# Fitting a minibinder to a pseudouridine synthase

The binder covers a surface made mostly of loops around a short helix, where acidic side chains lie among tyrosines, prolines and exposed backbone. This surface belongs to a pseudouridine synthase from Mycoplasmatota, and the 90-residue minibinder meets it mainly with its strands.

Target sequence: MRIEKWLSDVTDYTRSEIKNLLKNNRVYINGRLYDETIKYNEFNSLRIDGIDYATDKYVYIMLNKPQGYITSNKDELYPSVFNLIDVPRKNLIAYGRLDVDTEGLLVLSDNHKLCHELLAPKKHVFKKYLVQVDKQLEPNLIDIFKQGFSIGEDKNTLPSKLEIIDNFTCYLTISEGKFHQVKRMFKTNGYNVIFLKRVSFKNIILDEKLKPSQWRFLSSDEINDLIN

Starting binder sequence: MKTVRYRIWIMVGAGPVRAYEADLPYDPARFDRARIAEAARAYLERVADELPGGEEVSRAVSIRAQKRGGRYAAKLESRRATFHIIFRKL

Folding the sequences together gives this model.
Amino acid sequence: MRIEKWLSDVTDYTRSEIKNLLKNNRVYINGRLYDETIKYNEFNSLRIDGIDYATDKYVYIMLNKPQGYITSNKDELYPSVFNLIDVPRKNLIAYGRLDVDTEGLLVLSDNHKLCHELLAPKKHVFKKYLVQVDKQLEPNLIDIFKQGFSIGEDKNTLPSKLEIIDNFTCYLTISEGKFHQVKRMFKTNGYNVIFLKRVSFKNIILDEKLKPSQWRFLSSDEINDLIN
Amino acid sequence: MKTVRYRIWIMVGAGPVRAYEADLPYDPARFDRARIAEAARAYLERVADELPGGEEVSRAVSIRAQKRGGRYAAKLESRRATFHIIFRKL
């Protein structure tokens, strides 16, 4: 039935739980108790047991990922980032991965098709990182990173933009996502990365008001920038 | 009373992940979301003295629980602090 499928799509309730919710008059749509007179194309708001649920086809989330969490659906040696997201959708995935000791911008959504499109190697989506290193950054690194170099892969790194902020701090913008790429790029040039934070993904910029572990939904403008 | 062994992770605000292990007198497979929230509050209260800002646990204005893939998690919030707690059955 359309109502049961729709409730399953926009919540994290099972089909069995949904049947029970409907039977027990716990579902309010458009501000009133659900009944069969409410047409499918008119499901504009949803409240269950006094809690409002997003009715959008997809949700898009910005997380300021803290250190100590893995970007995985499963908890292993470290807890998963998905434990920080209390959005009630079954099929949330992360748009890329950040290492356990990396922090910053992680985009999450239940739009799986867009994820695959954005993460395709041919897409070359830009990612910008705030980086701190263990010794003074030399200006000649700017041209080295712009030209690309080997980090032990089949091909050299694509051109990247290094912006030195102070002796030990820089921004790095890359257009690929090889395993531990930022850390390996600096290591190859004699530097150890001691702090790594992703500050942008495509046109999405980490909100300065979000503290580590906090999340919010993307705005309509942010969603348009992500899609287009 | 039957006990179950858990790995427990707690994060206070932006602070480091704190890891614990405990035998707890409940089986989370039998808990709904409300029972998970109660267990989370109880455990946070038990270790509050060890947590930075742990006095805020008793001042919680909200607690929200979720159940994912056999894991149980909750976020407890006061006006001044946020506590994330995760129970992983061992």

Every structure and every effect on binding described here is computed, and none is measured. Each design is made from, and compared with, the current lead, meaning the best design so far.

## 1. What does W9Y/K75N do to the starting design?

Prediction: The effect is strongly negative. In the starting binder, Trp9 on strand 1 rests against target Asp75, Tyr78 and Pro79, while Lys75 on strand 4 forms a salt bridge with target Asp86. Tyrosine offers a smaller ring and asparagine has no charge. The variant has no reliable placement on the target, and either substitution could be responsible.

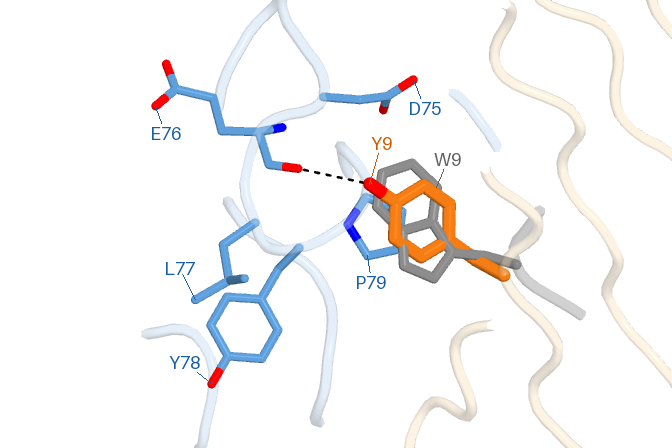
W9Y near target Asp75, Tyr78 and Pro79, with the old side chain gray, the new one orange and target residues blue. The close-ups each come from a single predicted structure, whose polar contacts are dashed; some don't hold up in repeat predictions, and the text doesn't count them.

## 2. How does A14D fare?

Prediction: Its effect is negative. Binder Ala14 sits in a loop against target Pro212. With aspartate there, the binding arrangement becomes uncertain, perhaps because a charged group is poorly suited to a nonpolar proline ring.

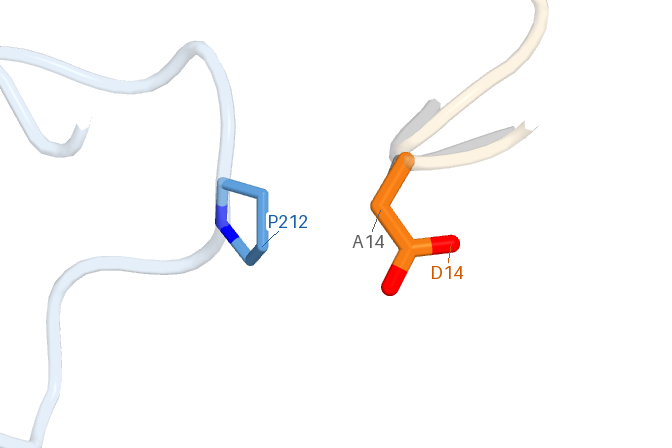
A14D beside target Pro212.

## 3. What follows from R64E/I86L?

Prediction: A large negative effect follows. Binder Arg64 on strand 3 lies against target Asp86, and binder Ile86 on strand 5 touches target Asn83. Glutamate would bring like charges together, while leucine moves the side chain's branch point. Repulsion is a plausible cause, but no dependable complex emerges and the two substitutions are not separated.

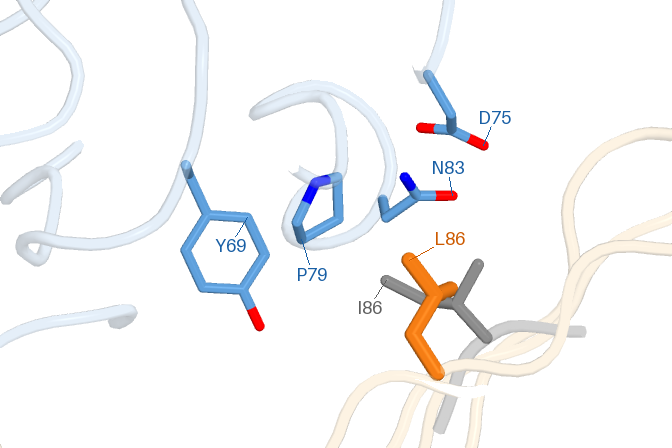
I86L among target Tyr69, Asp75, Pro79 and Asn83.

## 4. What is the effect of W9I?

Prediction: It is strongly negative. Isoleucine keeps binder position 9 hydrophobic but lacks the broad ring that covers target Asp75, Tyr78 and Pro79, and the binder finds no convincing fit. Hydrophobicity alone appears insufficient here.

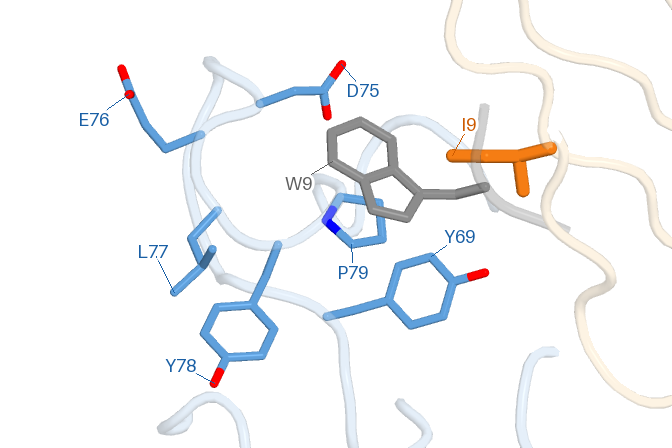
W9I near target Asp75, Leu77, Tyr78 and Pro79.

## 5. How does R64H/K75F compare?

Prediction: The effect is positive, and this design becomes the current lead. Binder His64 hydrogen-bonds to target Asp86, which arginine only lay against. Binder Phe75 gives up lysine's salt bridge and just grazes target Leu84 and Ser213.

Elsewhere, binder Arg33 switches its salt bridge from target Asp12 to Asp86, possibly compensating for the lysine, and binder His84 gains a hydrogen bond to target Tyr69. Neither substitution can be credited alone.

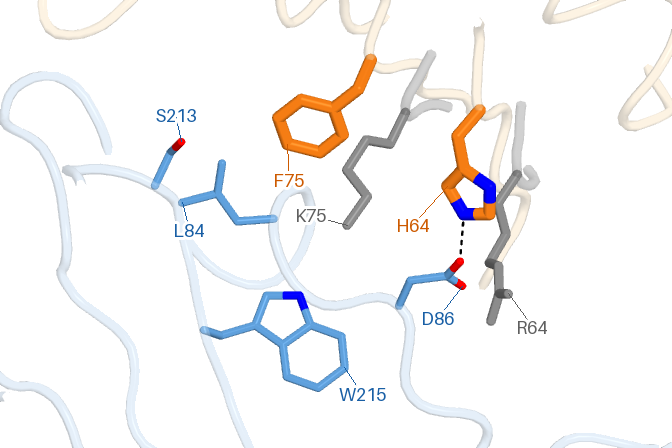
R64H/K75F with target Leu84, Asp86, Ser213 and Trp215.

## 6. What happens with R35E/R88Q?

Prediction: The result is a large negative effect, with no trustworthy binding arrangement. Binder Arg35 in helix 1 has no lasting target contact, whereas Arg88 on strand 5 lies against target Asp75 and hydrogen-bonds to its backbone. Losing that arginine is the more direct explanation, though both substitutions remove positive charge from a binder facing an acidic surface.

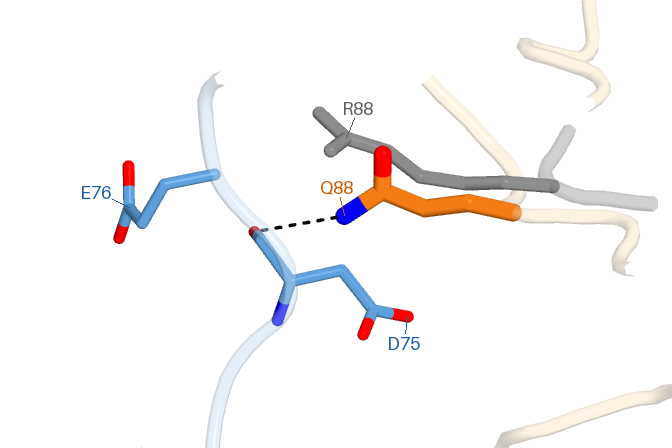
R88Q beside target Asp75 and Glu76.

## 7. What does I86T do?

Prediction: Its effect is strongly positive, making this the current lead. Binder Ile86 touches target Tyr69, Pro79 and Asn83 in the previous lead, while threonine keeps only Asn83. The contacts alone do not explain the gain. Threonine retains the branched shape that suits a strand, and its smaller size and hydroxyl may sit more comfortably beside the polar asparagine.

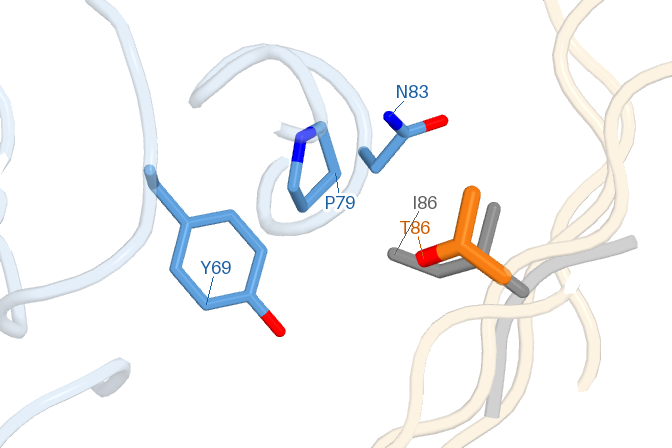
I86T among target Tyr69, Pro79 and Asn83.

## 8. How does R88Y fare?

Prediction: Here the effect is negative. Tyrosine at binder position 88 still rests on target Asp75, but arginine's hydrogen bonds to the backbone of target Asp75 and Glu76 disappear. Binder Trp9 also loses a hydrogen bond to the backbone of target Leu77. Despite new bonds from binder Arg68, a ring seems a poor replacement for a charged hydrogen-bond donor at this acidic loop.

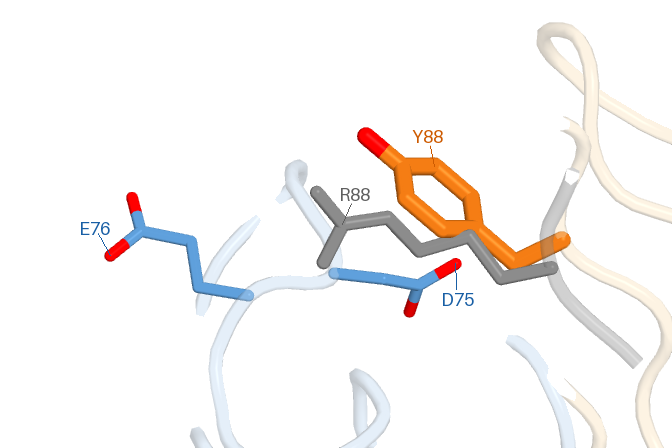
R88Y beside target Asp75 and Glu76.

## 9. What comes of H84Q/T86S?

Prediction: The pair has a large negative effect and leaves the binder's placement unresolved. On strand 5, binder His84 touches target Tyr69, Asn83 and Leu84, hydrogen-bonding to Tyr69 and the Asn83 backbone, while binder Thr86 also meets Asn83. Both replacements stay polar, so the lost ring, the lost methyl group or both may matter for shape.

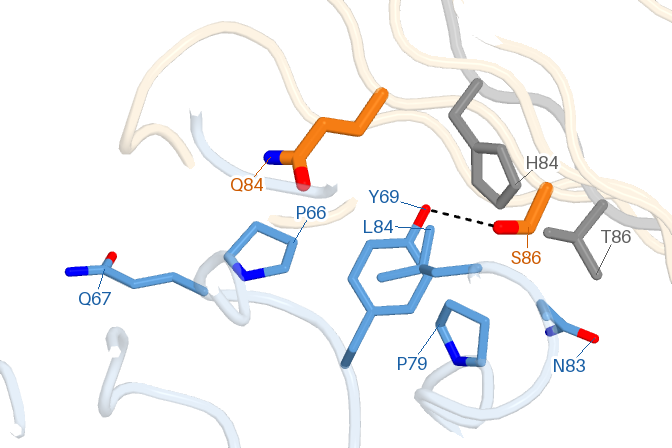
H84Q/T86S near target Tyr69, Pro79, Asn83 and Leu84.

## 10. What is the effect of H64F/R71Q?

Prediction: It is positive, and the design takes over as the current lead. Binder Phe64 trades histidine's hydrogen bond to target Asp86 for packing against target Ile85 and Asp86. On strand 4, binder Arg71 had bonded to the backbone of target Asn73 and leaned on Phe82 and Asn83. Gln71 instead hydrogen-bonds to target Asn83 and the Ser80 backbone.

An amide can both donate and accept hydrogen bonds, which may suit this polar spot, but the gain belongs to the pair.

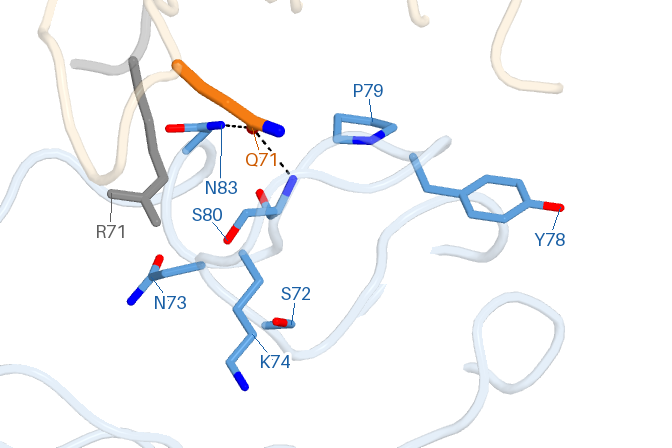
R71Q near target Asn73, Ser80 and Asn83.

## 11. How does M11L/F64R compare?

Prediction: The effect is negative. On strand 1, binder Met11 reaches target Pro66 and Tyr69, whereas leucine meets only Tyr69. Binder Arg64 makes a salt bridge to target Asp86 but loses phenylalanine's contact with target Ile85. The new charge pair apparently fails to repay the lost packing, though the cost cannot be assigned to one position.

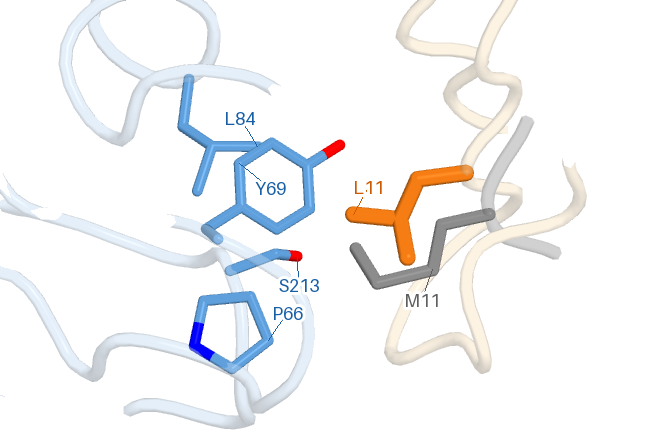
M11L among target Pro66, Tyr69, Leu84 and Ser213.

## 12. What does A73Q do?

Prediction: Its effect is strongly negative. Binder Ala73 on strand 4 sits directly against target Asn83, and with glutamine no credible complex forms. The longer side chain probably lacks room where the strand approaches the target helix.

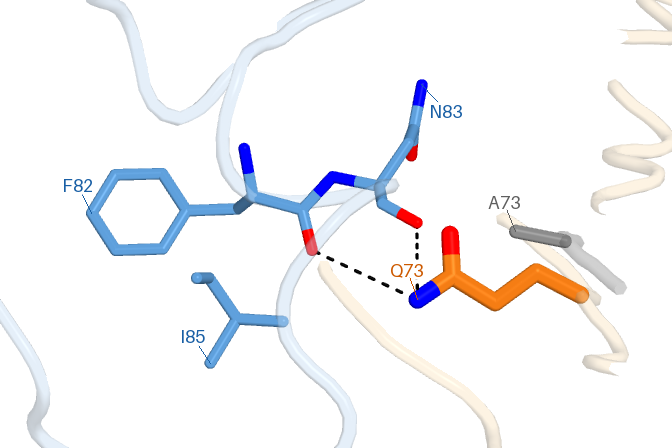
A73Q near target Phe82, Asn83 and Ile85.

## 13. What follows from R7E?

Prediction: A large negative effect follows, and the binder's position becomes uncertain. Binder Arg7 on strand 1 only brushes target Glu76 and Leu77, so lost contact explains little. Charge acts over a distance, however, and glutamate may be repelled by target Asp75 and Glu76.

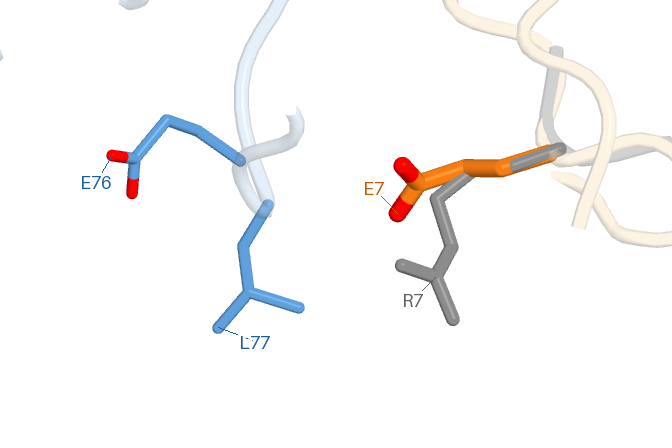
R7E near target Glu76 and Leu77, with the variant laid onto the earlier design's pose.

## 14. How does A14V/R68Q fare?

Prediction: Together they have a negative effect. Binder Val14 touches target Pro212 just as alanine does. The clearer change is on strand 3, where binder Arg68 hydrogen-bonds to the backbone of target Phe82, Val87 and Arg89, but glutamine merely rests on Phe82. Arginine's reach and multiple donors probably matter, although valine may share the blame.

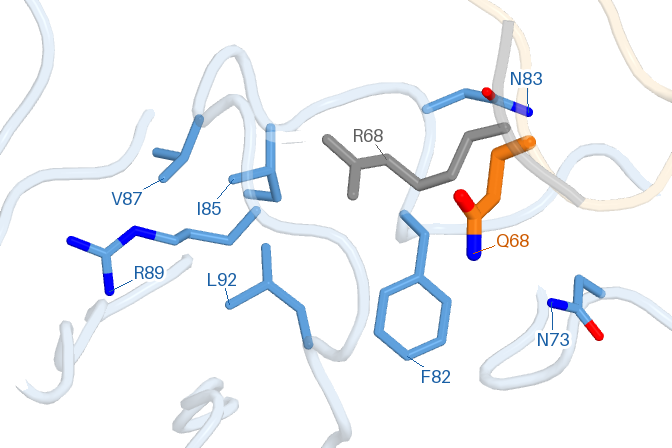
R68Q near target Phe82, Val87 and Arg89.

## 15. What happens with Q66M?

Prediction: The effect is large and negative. Binder Gln66 on strand 3 hydrogen-bonds to the backbone of target Phe82 and Ile85. Methionine is similar in size but has no amide, and it lies against target Asp86 instead. Binder Trp9 and Gln71 also lose their bonds to the target backbone, suggesting that Gln66 helps seat the wider interface.

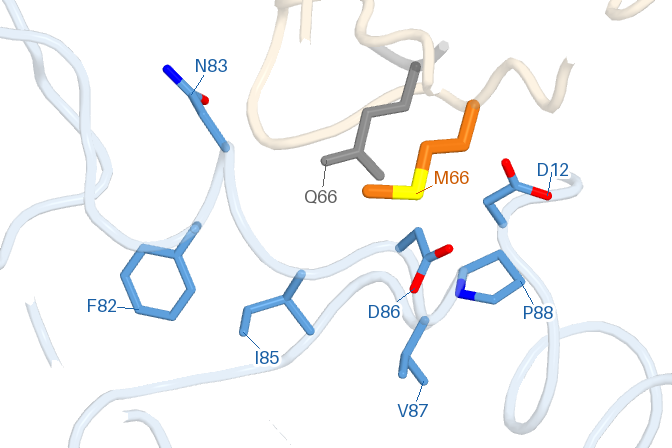
Q66M near target Phe82, Ile85 and Asp86.

## 16. What is the effect of F64L/R68I?

Prediction: It is strongly negative, with no reliable fit. Leucine removes the ring that binder Phe64 lays against target Ile85 and Asp86. Isoleucine's side chain cannot make binder Arg68's bonds to the backbone of target Phe82, Val87 and Arg89. That loss would agree with design 14, but neither design isolates position 68.

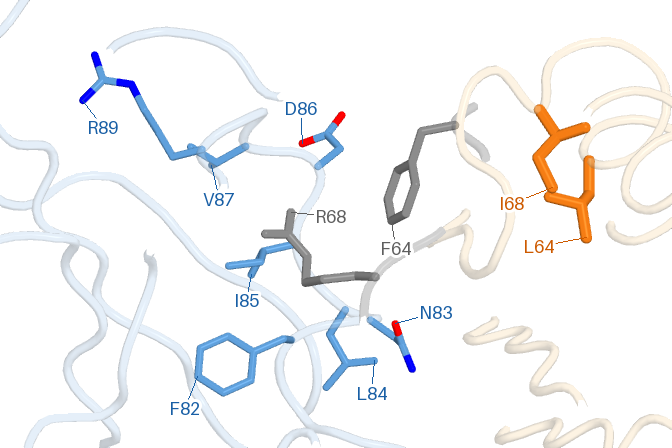
F64L/R68I near target Phe82, Ile85, Asp86, Val87 and Arg89, with the variant laid onto the earlier design's pose.

## 17. How does W9Y/F64L compare?

Prediction: This pair has a large negative effect and yields no settled complex. In the current lead, binder Trp9 covers target Leu77, Tyr78 and Pro79 and hydrogen-bonds to the Leu77 backbone. Tyrosine is smaller and holds its donor elsewhere, while leucine may cover target Ile85 and Asp86 less well than binder Phe64. Either could contribute, though every replacement tried for Trp9 accompanies a large drop.

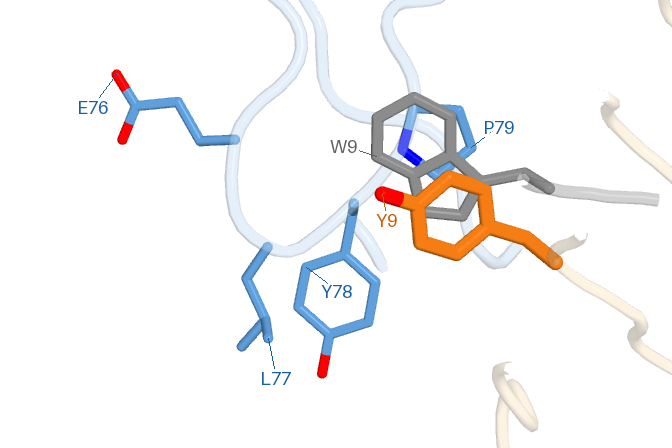
W9Y near target Glu76, Leu77, Tyr78 and Pro79.

## 18. What does F64E do?

Prediction: The effect is strongly negative, leaving no dependable placement. Glutamate removes the binder's ring from target Ile85 and would put a negative charge beside target Asp86. Together with design 3, this suggests that an acid is unwelcome at binder position 64.

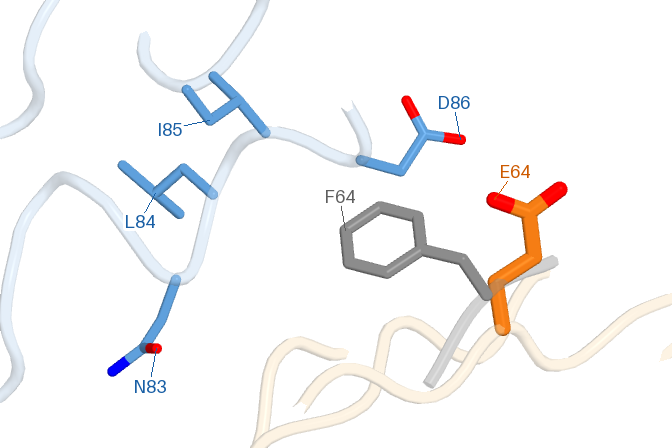
F64E near target Ile85 and Asp86, with the variant laid onto the earlier design's pose.

## What does this target want from a binder?

The best overall is design 10, which carries R64F/R71Q/K75F/I86T relative to the start. Its predicted interface is confident and far better than the starting one.

Final binder sequence: MKTVRYRIWIMVGAGPVRAYEADLPYDPARFDRARIAEAARAYLERVADELPGGEEVSRAVSIFAQKRGGQYAAFLESRRATFHITFRKL

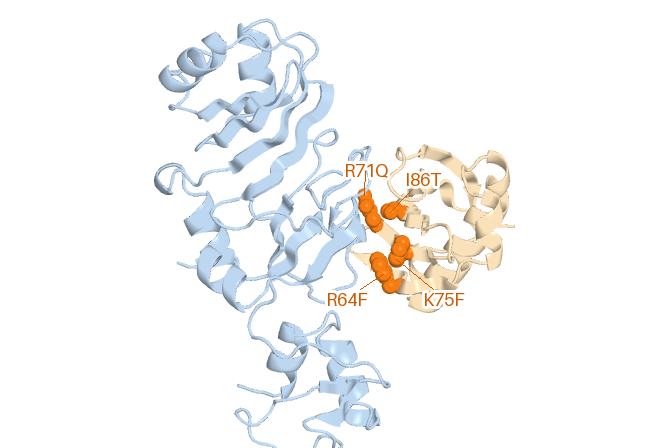
The whole final complex, with the target pale blue, the binder pale orange and the side chains that differ from the start as orange spheres.

At the target loop from Asp75 to Pro79, the predictions favor tryptophan at binder position 9 and arginine at 7 and 88. Around the target's short helix, they favor hydrogen bonds to exposed backbone from binder Gln66, Arg68 and Gln71, with a small alanine at 73 and a compact, polar threonine at 86.

The best predicted packing uses binder Phe64 on target Ile85, binder His84 on target Leu84, binder Met11 on target Pro66 and Tyr69, and binder Ala14 on target Pro212. Support for binder positions 11, 68, 71, 75 and 84 comes only from paired substitutions.

The predictions argue against acids at binder positions 7, 14 and 64, a smaller residue at 9, bulk at 73, and replacing backbone-binding side chains with hydrophobic ones.